# A helical minibinder against a DUF5082 domain-containing protein

The starting design was an 84-residue minibinder with three helices, two of which lay against its target, a DUF5082 domain-containing protein.

Starting design: SEEEEKKKIEIQARQPNDVVEYLIEIVKKDRKDLQISELVLNVIEAFKENAPDKISKETLKKFEELKKEHEKAVKEQEEKAKKQ

Target: MKELNTLKSMQETLQKMQGRRHELRSALNIIKGGTQKKFTLHAGDIKFDLCGEMDRGYTYNMKECYNMVKLGLIKGLDKQIDEMEDAIALQKADIILEMQAIQASLNK

In silico complex, binder last:
Amino acid sequence: MKELNTLKSMQETLQKMQGRRHELRSALNIIKGGTQKKFTLHAGDIKFDLCGEMDRGYTYNMKECYNMVKLGLIKGLDKQIDEMEDAIALQKADIILEMQAIQASLNK
Amino acid sequence: SEEEEKKKIEIQARQPNDVVEYLIEIVKKDRKDLQISELVLNVIEAFKENAPDKISKETLKKFEELKKEHEKAVKEQEEKAKKQ
């Protein structure tokens, strides 16, 4: 009974990891897909836009910053996804080992 | 006057150094979500790599110190997770 509760907890943890991976992949796809034209940054009541296309007025010079933000987010999300993939693989391996341990226990 | 209009334009047109300083403040204020902090630090790294001449030495020093603080916080969080 304790072994079954442990296995259930490990499977719930895996589901959370897979859900988090999905969220990270979705964010990356949105950023790489290029549908957003700007990033809006907020500091309390102050906001400013980083536009990816030439814009008239005060946001005109922010295209360079937009490109750097986009590149940094892509690189950061790629890294976080890779780390999550490794964590998921380890969790799956741990679940398999626990299942084998339970099976061995039942054969006694 | 011309100088006042230039200053207004410079204030409205955020320079790379201004964006980096702002991003540094975001990381300092939001220290409880280390995954978001890491993403923001990667953004600052992109500025350093692609426009190093547009980031002041003082701002870069702040960034390097912030990276060290973040690495320490990540290690502390990992240590706590192992004890649970």

All structures and binding effects described here were computed, not measured in a laboratory.

The binder's third helix ran along a target helix. Binder residues Leu39, Val43 and Phe47 covered a largely nonpolar strip between target Cys65 and Gln80, where Gly72 and Gly76 left room for a close approach. Alongside, binder Glu38, Glu49 and the loop residue Lys54 formed salt bridges with target Lys79, Lys75 and Glu64, respectively. The second helix brought binder Val19 and Tyr22 against the target's strands, around Phe48.

Each step changed the reference, meaning the best design so far, and was compared with it. Residues below belong to the binder unless assigned to the target.

## The rim of the interface

Step 1 combined Ala13Val + Val19Ala + Gln35Glu. Ala13 had grazed target Met62, Val19 had nestled among target Phe48, Leu50 and Cys65, and Gln35 had hydrogen-bonded to target Arg20, with a backbone hydrogen bond to target Gln80. The predicted effect was strongly negative, and no reliable binding arrangement emerged. Shrinking Val19 may have left a hydrophobic cavity, although the other changes could share the blame.

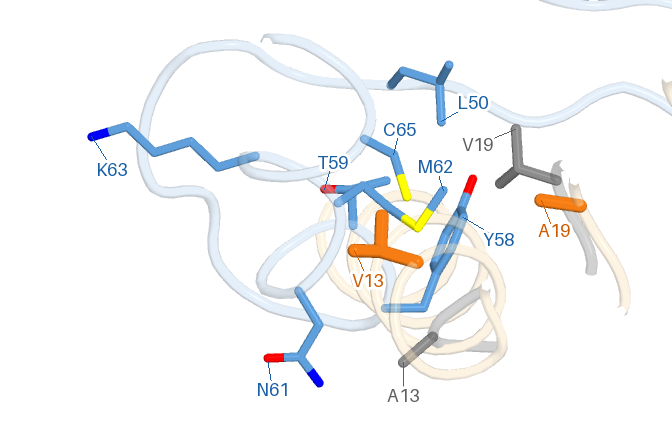
Val19Ala and Ala13Val laid onto the earlier pose, with old side chains in gray, new ones in orange and target residues, including Leu50, Met62 and Cys65, in blue. The close-ups each come from a single predicted structure, whose polar contacts are dashed; a bond that most other predictions lack is treated as absent in the text.

Step 2, Glu5Arg, reversed a charge on the first helix, at a position with no lasting target contact. The modelled interface improved, and this design became the reference. Arg5 also stayed clear of the target, but the binder's pose shifted. Direct contacts did not explain the gain.

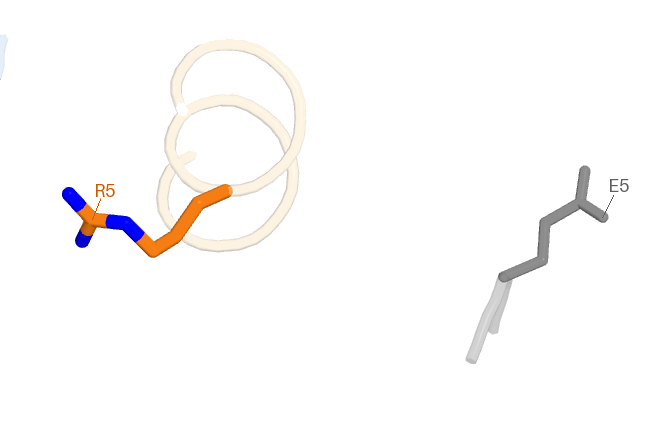
Glu5Arg, with the old binder laid onto the new pose and no target residue near enough to draw.

Step 3 made Lys29Tyr on the second helix, where the lysine had not engaged the target. The variant was predicted to bind more weakly and was set aside. Tyr29 rested on target Gly44, and Val19 recovered a contact with target Leu50 that the reference lacked. These additions gave no obvious reason for the loss.

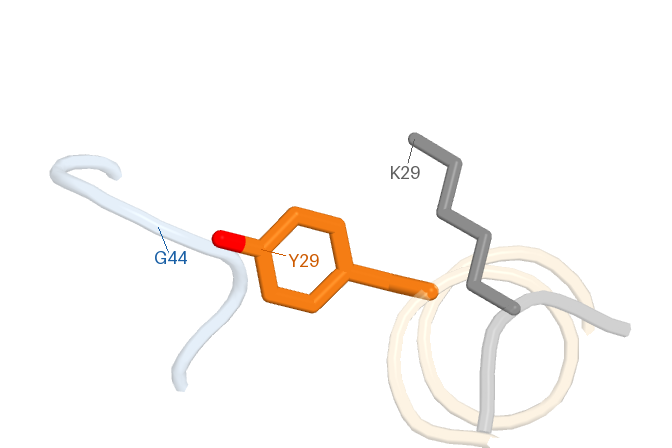
Lys29Tyr beside target Gly44.

Step 4 made Gln35Glu alone, replacing the glutamine that hydrogen-bonded to target Arg20 and Gln80. The change was expected to hurt. Glu35 formed a salt bridge with target Arg20, the backbone bond to target Gln80 survived, and the pose shifted. Burying a charge costs more than burying an amide, and the new ion pair may not have repaid that cost.

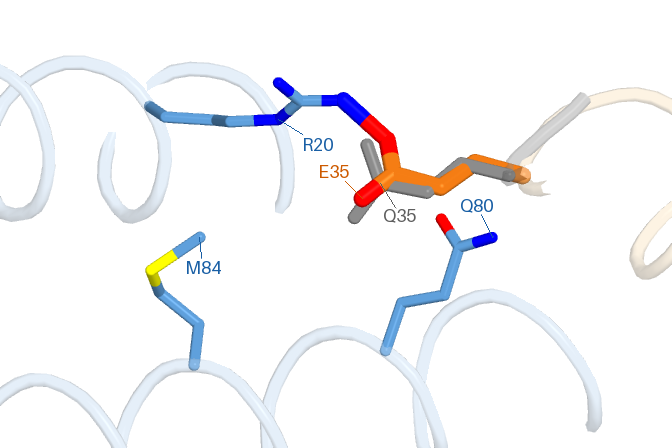
Gln35Glu with target Arg20, Gln80 and Met84.

## The central strip and its flanks

Step 5 introduced Pro16Leu + Glu38Trp + Phe47Ile. Pro16 had touched target Cys65, Glu38 had paired with target Lys79 near the like-charged target Glu83, and Phe47 had covered target Cys65, Met68 and Val69. The modelled interface deteriorated sharply, and the binder could not be placed with confidence. Losing both a salt bridge and a central aromatic ring was a plausible cause.

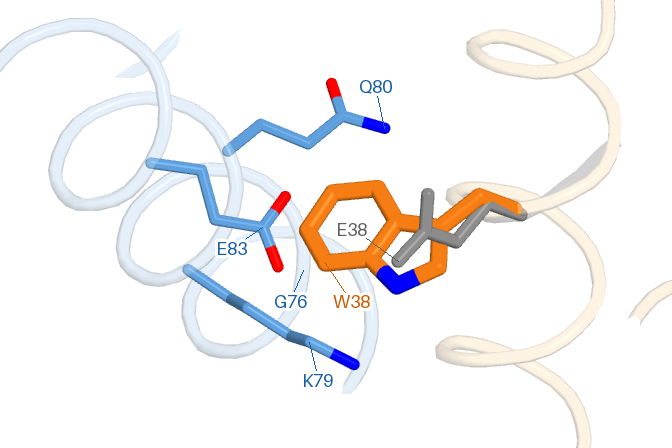
Glu38Trp laid onto the earlier pose, near target Lys79, Gln80 and Glu83.

In step 6, Ile9Leu + Gln35Tyr + Val43Phe altered an isoleucine outside the interface, the glutamine bonded to target Arg20 and Gln80, and the valine seated against target Val69, Gly72 and Leu73. Much weaker binding was predicted, with no dependable pose. A phenyl ring may have been too large for the space between the helices, though its effect was not isolated.

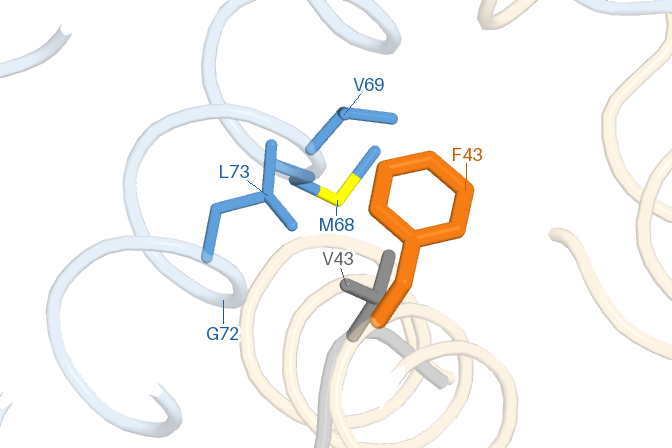
Val43Phe laid onto the earlier pose, against target Met68, Val69, Gly72 and Leu73.

Step 7 was Glu10Phe + Arg14Ile + Ala46Val. In the reference, Glu10 had no regular partner, Arg14 brushed target Tyr58, Asn61 and Met62, and Ala46 skimmed target Met68 and Gly72. The predicted effect was negative. Phe10 just reached target Phe48, Ile14 lay against target Phe48 and Met62, and Val46 met target Met68, Leu71 and Gly72. The pose shifted, so the added nonpolar contact may have come at the expense of overall fit.

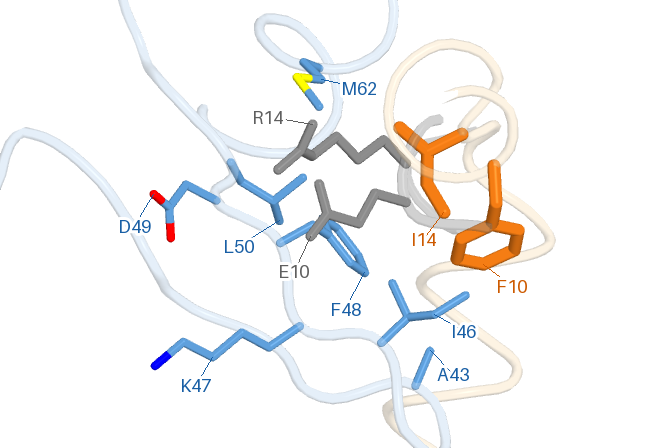
Arg14Ile and Glu10Phe, with target residues including Ile46, Phe48, Leu50 and Met62.

Step 8 joined Pro16Leu + Ile26His + Gln35Asp. Pro16 had rested on target Cys65, Ile26 had lightly touched target His42, and Gln35 had bonded to target Arg20 and Gln80. Together the changes were expected to hurt badly, and the binder's position became uncertain. An acid at position 35 had already been unfavorable, and replacing the rigid proline at the start of the second helix may have added to the damage.

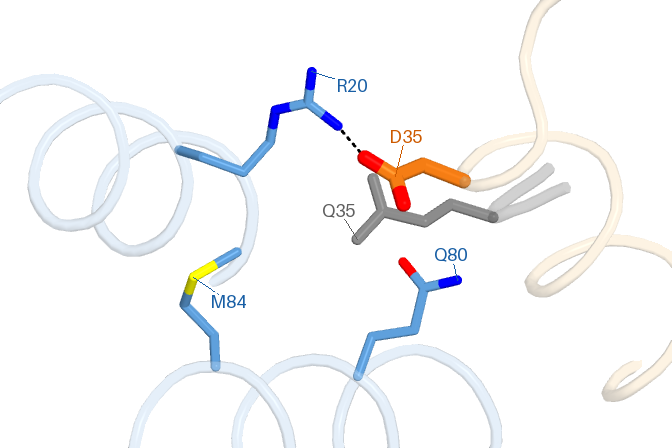
Gln35Asp with target Arg20, Gln80 and Met84.

Step 9, Phe47Leu, changed only the residue covering target Cys65, Met68 and Val69. The design was predicted to bind far more weakly and had no trustworthy pose. Since leucine is also hydrophobic, the patch probably depended on the reach and flat face of the phenyl ring.

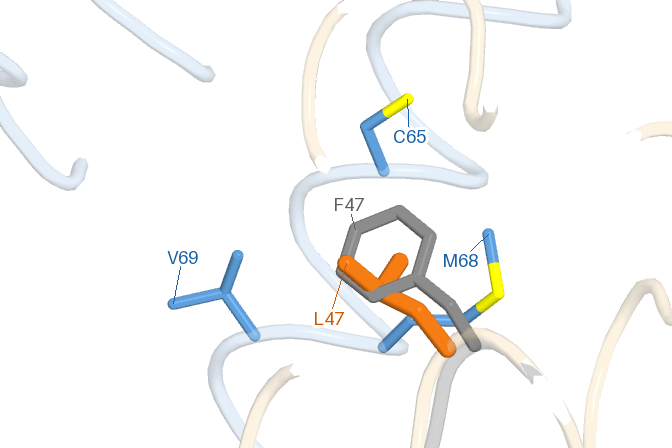
Phe47Leu laid onto the earlier pose, over target Cys65, Met68 and Val69.

## Along the target helix, from Lys79 to Cys65

Step 10 brought Ile26Ala + Asp30Tyr + Asn42Tyr. Ile26 had grazed target His42, Asp30 had no lasting contact, and Asn42 had sat on target Gly76. The predicted effect was positive, and all three changes entered the reference. Neither Ala26 nor Tyr30 consistently touched the target, but Tyr42 spread over target Lys75, Gly76 and Lys79, while Glu38 gained a hydrogen bond to target Gln80. A ring suits the shallow surface of a glycine flanked by lysine stems, making Tyr42 a likely contributor, although this step did not isolate it.

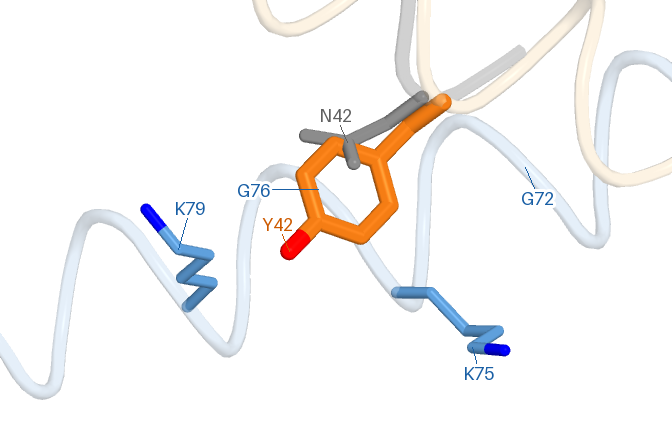
Asn42Tyr with target Gly72, Lys75, Gly76 and Lys79.

Step 11 applied Val19Met + Leu39Phe + Tyr42Leu. Val19 had contacted target Phe48 and Cys65, Leu39 had fitted against target Gly76, Leu77 and Gln80, and Tyr42 had covered target Lys75, Gly76 and Lys79. The modelled interface deteriorated severely, leaving no reliable placement. Crowding at positions 19 and 39, or loss of the tyrosine ring, could have been responsible.

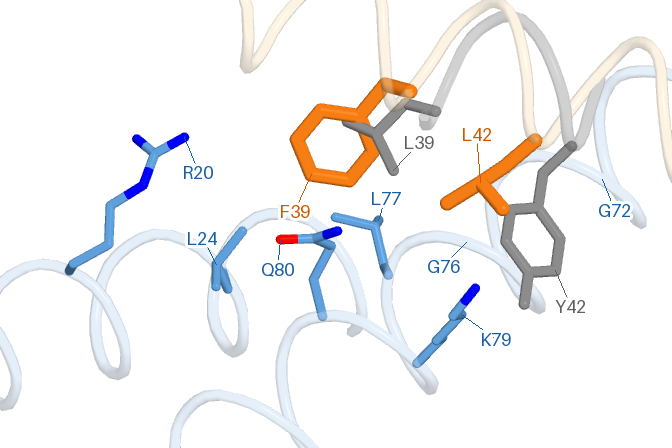
Leu39Phe and Tyr42Leu, with target residues including Gly76, Leu77, Lys79 and Gln80.

Step 12, Tyr42Thr, replaced just the ring over target Lys75, Gly76 and Lys79. Weaker binding was predicted. Thr42 still met target Lys75 and Gly76 but missed target Lys79. Glu38 and Leu39 both lost contact with target Gln80, although Leu39 picked up target Leu73. The larger tyrosine thus appeared to help seat this end of the helix.

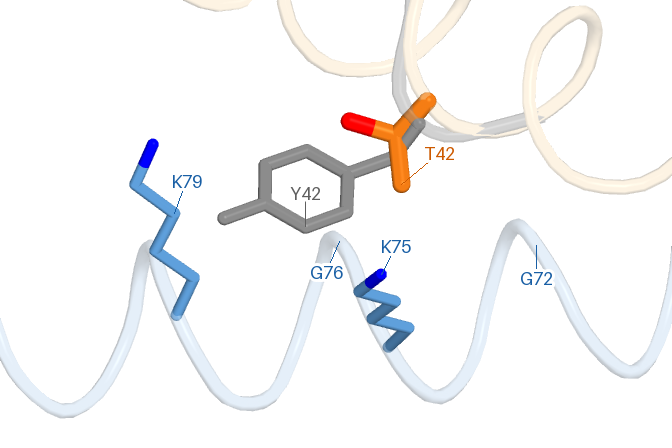
Tyr42Thr with target Gly72, Lys75, Gly76 and Lys79.

In step 13, Phe47Tyr added a hydroxyl to the ring lying on target Cys65, Met68 and Val69. The predicted effect was large and negative, and no convincing complex formed. The patch probably offered the hydroxyl neither room nor a hydrogen-bond partner. Together with the leucine result, this suggested a site selective for both shape and nonpolar character.

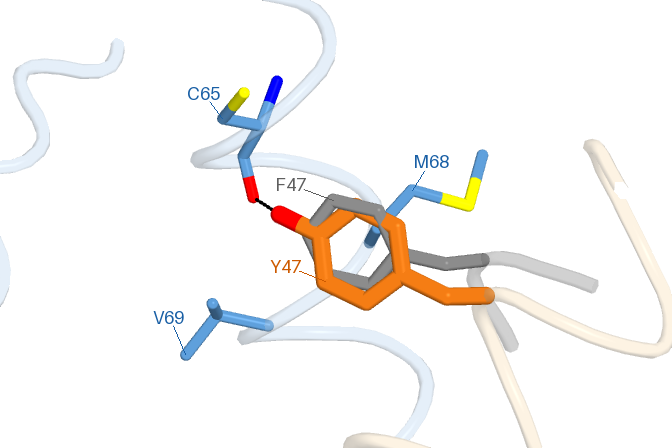
Phe47Tyr with target Cys65, Met68 and Val69.

## The target's strands and the neighboring helix face

Step 14 repeated Lys29Tyr, now with Ala26, Tyr30 and Tyr42 present. Lys29 still had no lasting target contact. The design was predicted to bind more tightly and became the reference. Tyr29 lay across target Ala43 and Gly44, Tyr22 moved from target Ala43 to target Ile46, Glu25 joined it there, and Ala26 reached target Leu41. The same change had been unfavorable in step 3, so its value depended on context. Perhaps the altered neighbors let the second helix settle closer to the strands.

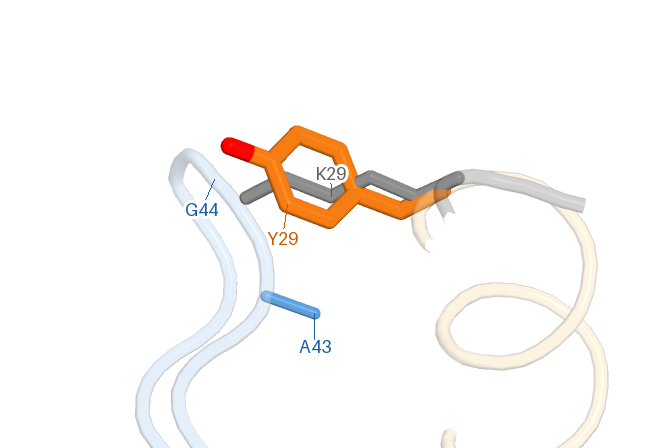
Lys29Tyr beside target Ala43 and Gly44.

Step 15 combined Tyr29Asp + Glu38Ser + Val43Leu. Tyr29 had covered target Ala43 and Gly44, Glu38 had bonded to target Lys79 and Gln80, and Val43 had faced target Val69, Gly72 and Leu73. The set was expected to hurt greatly, and no clear pose remained. Lost ring contact, lost polar bonds and extra bulk at position 43 were all possible causes.

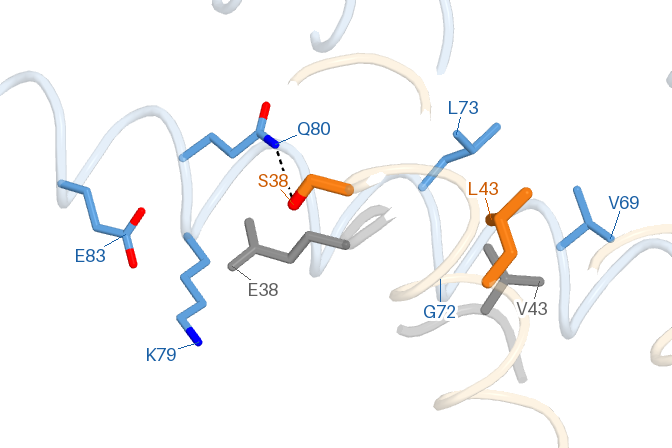
Val43Leu and Glu38Ser, with target residues including Val69, Gly72, Leu73, Lys79 and Gln80.

Step 16, Val43Ala, shortened the side chain facing target Val69, Gly72 and Leu73. The predicted effect was about neutral, and the reference kept valine. Ala43 retained only target Val69, but Tyr42 gained target Gly72 and Ala46 gained target Met68. These neighbors may have compensated for the smaller side chain.

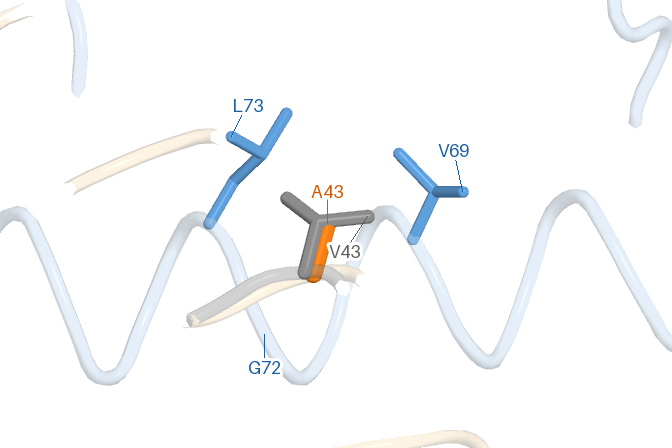
Val43Ala with target Val69, Gly72 and Leu73.

## The ends of the binder's third helix

Step 17 made Ala51Ile in the loop after the third helix, where the alanine had tucked against target Met68. The modelled interface deteriorated markedly. Ile51 made no lasting contact, the pose shifted, and distant contacts disappeared: Glu25 left target Ile46, and Tyr29 and Tyr30 left target Ala43. The branched side chain probably did not fit the alanine's place and displaced the binder.

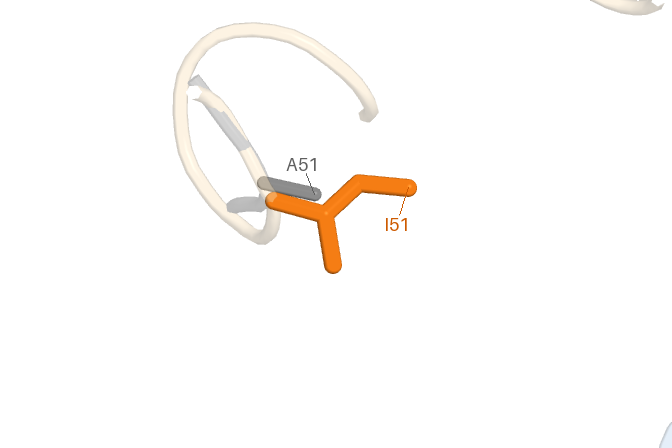
Ala51Ile, with the old binder laid onto the new pose and no target residue near enough to draw.

Step 18 was Gln35Ile + Glu38Asp + Asn50Asp. Gln35 had shared a backbone hydrogen bond with target Gln80, Glu38 had engaged target Lys79 and Gln80, and Asn50 had leaned on target Met68. Far weaker binding was predicted. Ile35 kept the backbone bond and touched target Arg20, but Asp38 lost the salt bridge and only grazed target Gln80, while Asp50 scarcely reached target Met68. Tyr42 gained a hydrogen bond to target Lys79 and left target Lys75. Aspartate was plausibly too short at position 38, and its charge unsuited to the methionine beside position 50.

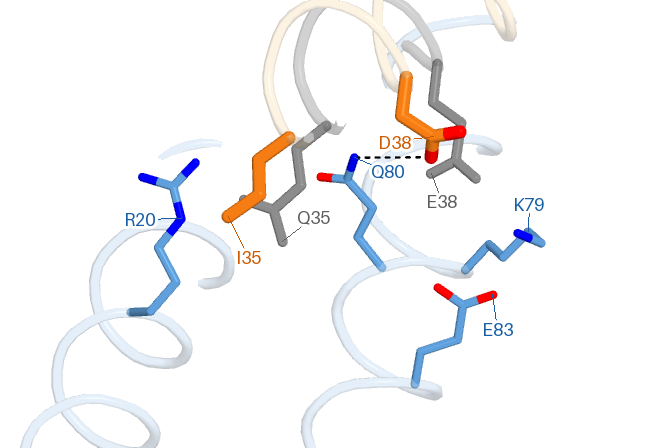
Gln35Ile and Glu38Asp with target Arg20, Lys79, Gln80 and Glu83.

## The interface as a whole

The best design was the reference from step 14, carrying Glu5Arg + Ile26Ala + Lys29Tyr + Asp30Tyr + Asn42Tyr. It was predicted to bind much more tightly than the start. In its confidently modelled interface, Tyr30 also rested on target Ala43 and hydrogen-bonded to the backbone of target His42.

Final design: SEEERKKKIEIQARQPNDVVEYLIEAVKYYRKDLQISELVLYVIEAFKENAPDKISKETLKKFEELKKEHEKAVKEQEEKAKKQ

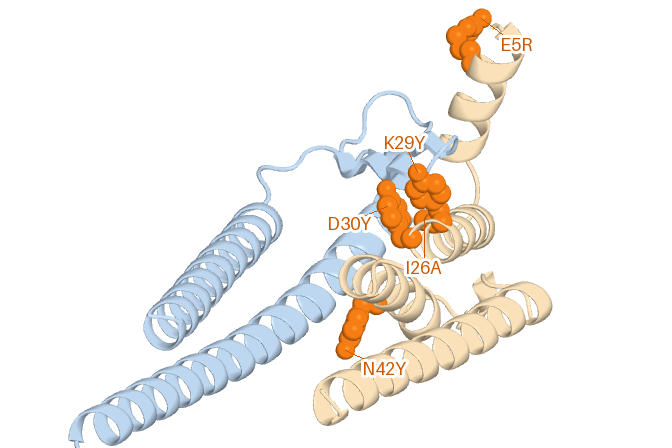
The whole final complex, with the target in pale blue, the binder in pale orange and side chains that differ from the start as orange spheres.

The predictions favored a closely fitted nonpolar core along the target helix. Position 47 called for phenylalanine over target Cys65, Met68 and Val69, and position 42 did best with tyrosine across target Lys75, Gly76 and Lys79. Small residues suited the tight spots: valine or alanine at 43, and alanine at 51. Pro16, Val19 and Leu39 completed the core, though they were changed only in combinations.

At the rim, the predictions favored neutral glutamine at 35 and, less certainly, a glutamate at 38 long enough to reach target Lys79. Tyrosine at 29 extended the interface over target Ala43 and Gly44, but was expected to help only in the design that already held Ala26, Tyr30 and Tyr42. The changes to avoid, by these predictions, were leucine or tyrosine at 47, an acid at 35, and extra bulk at 51 and probably at 43.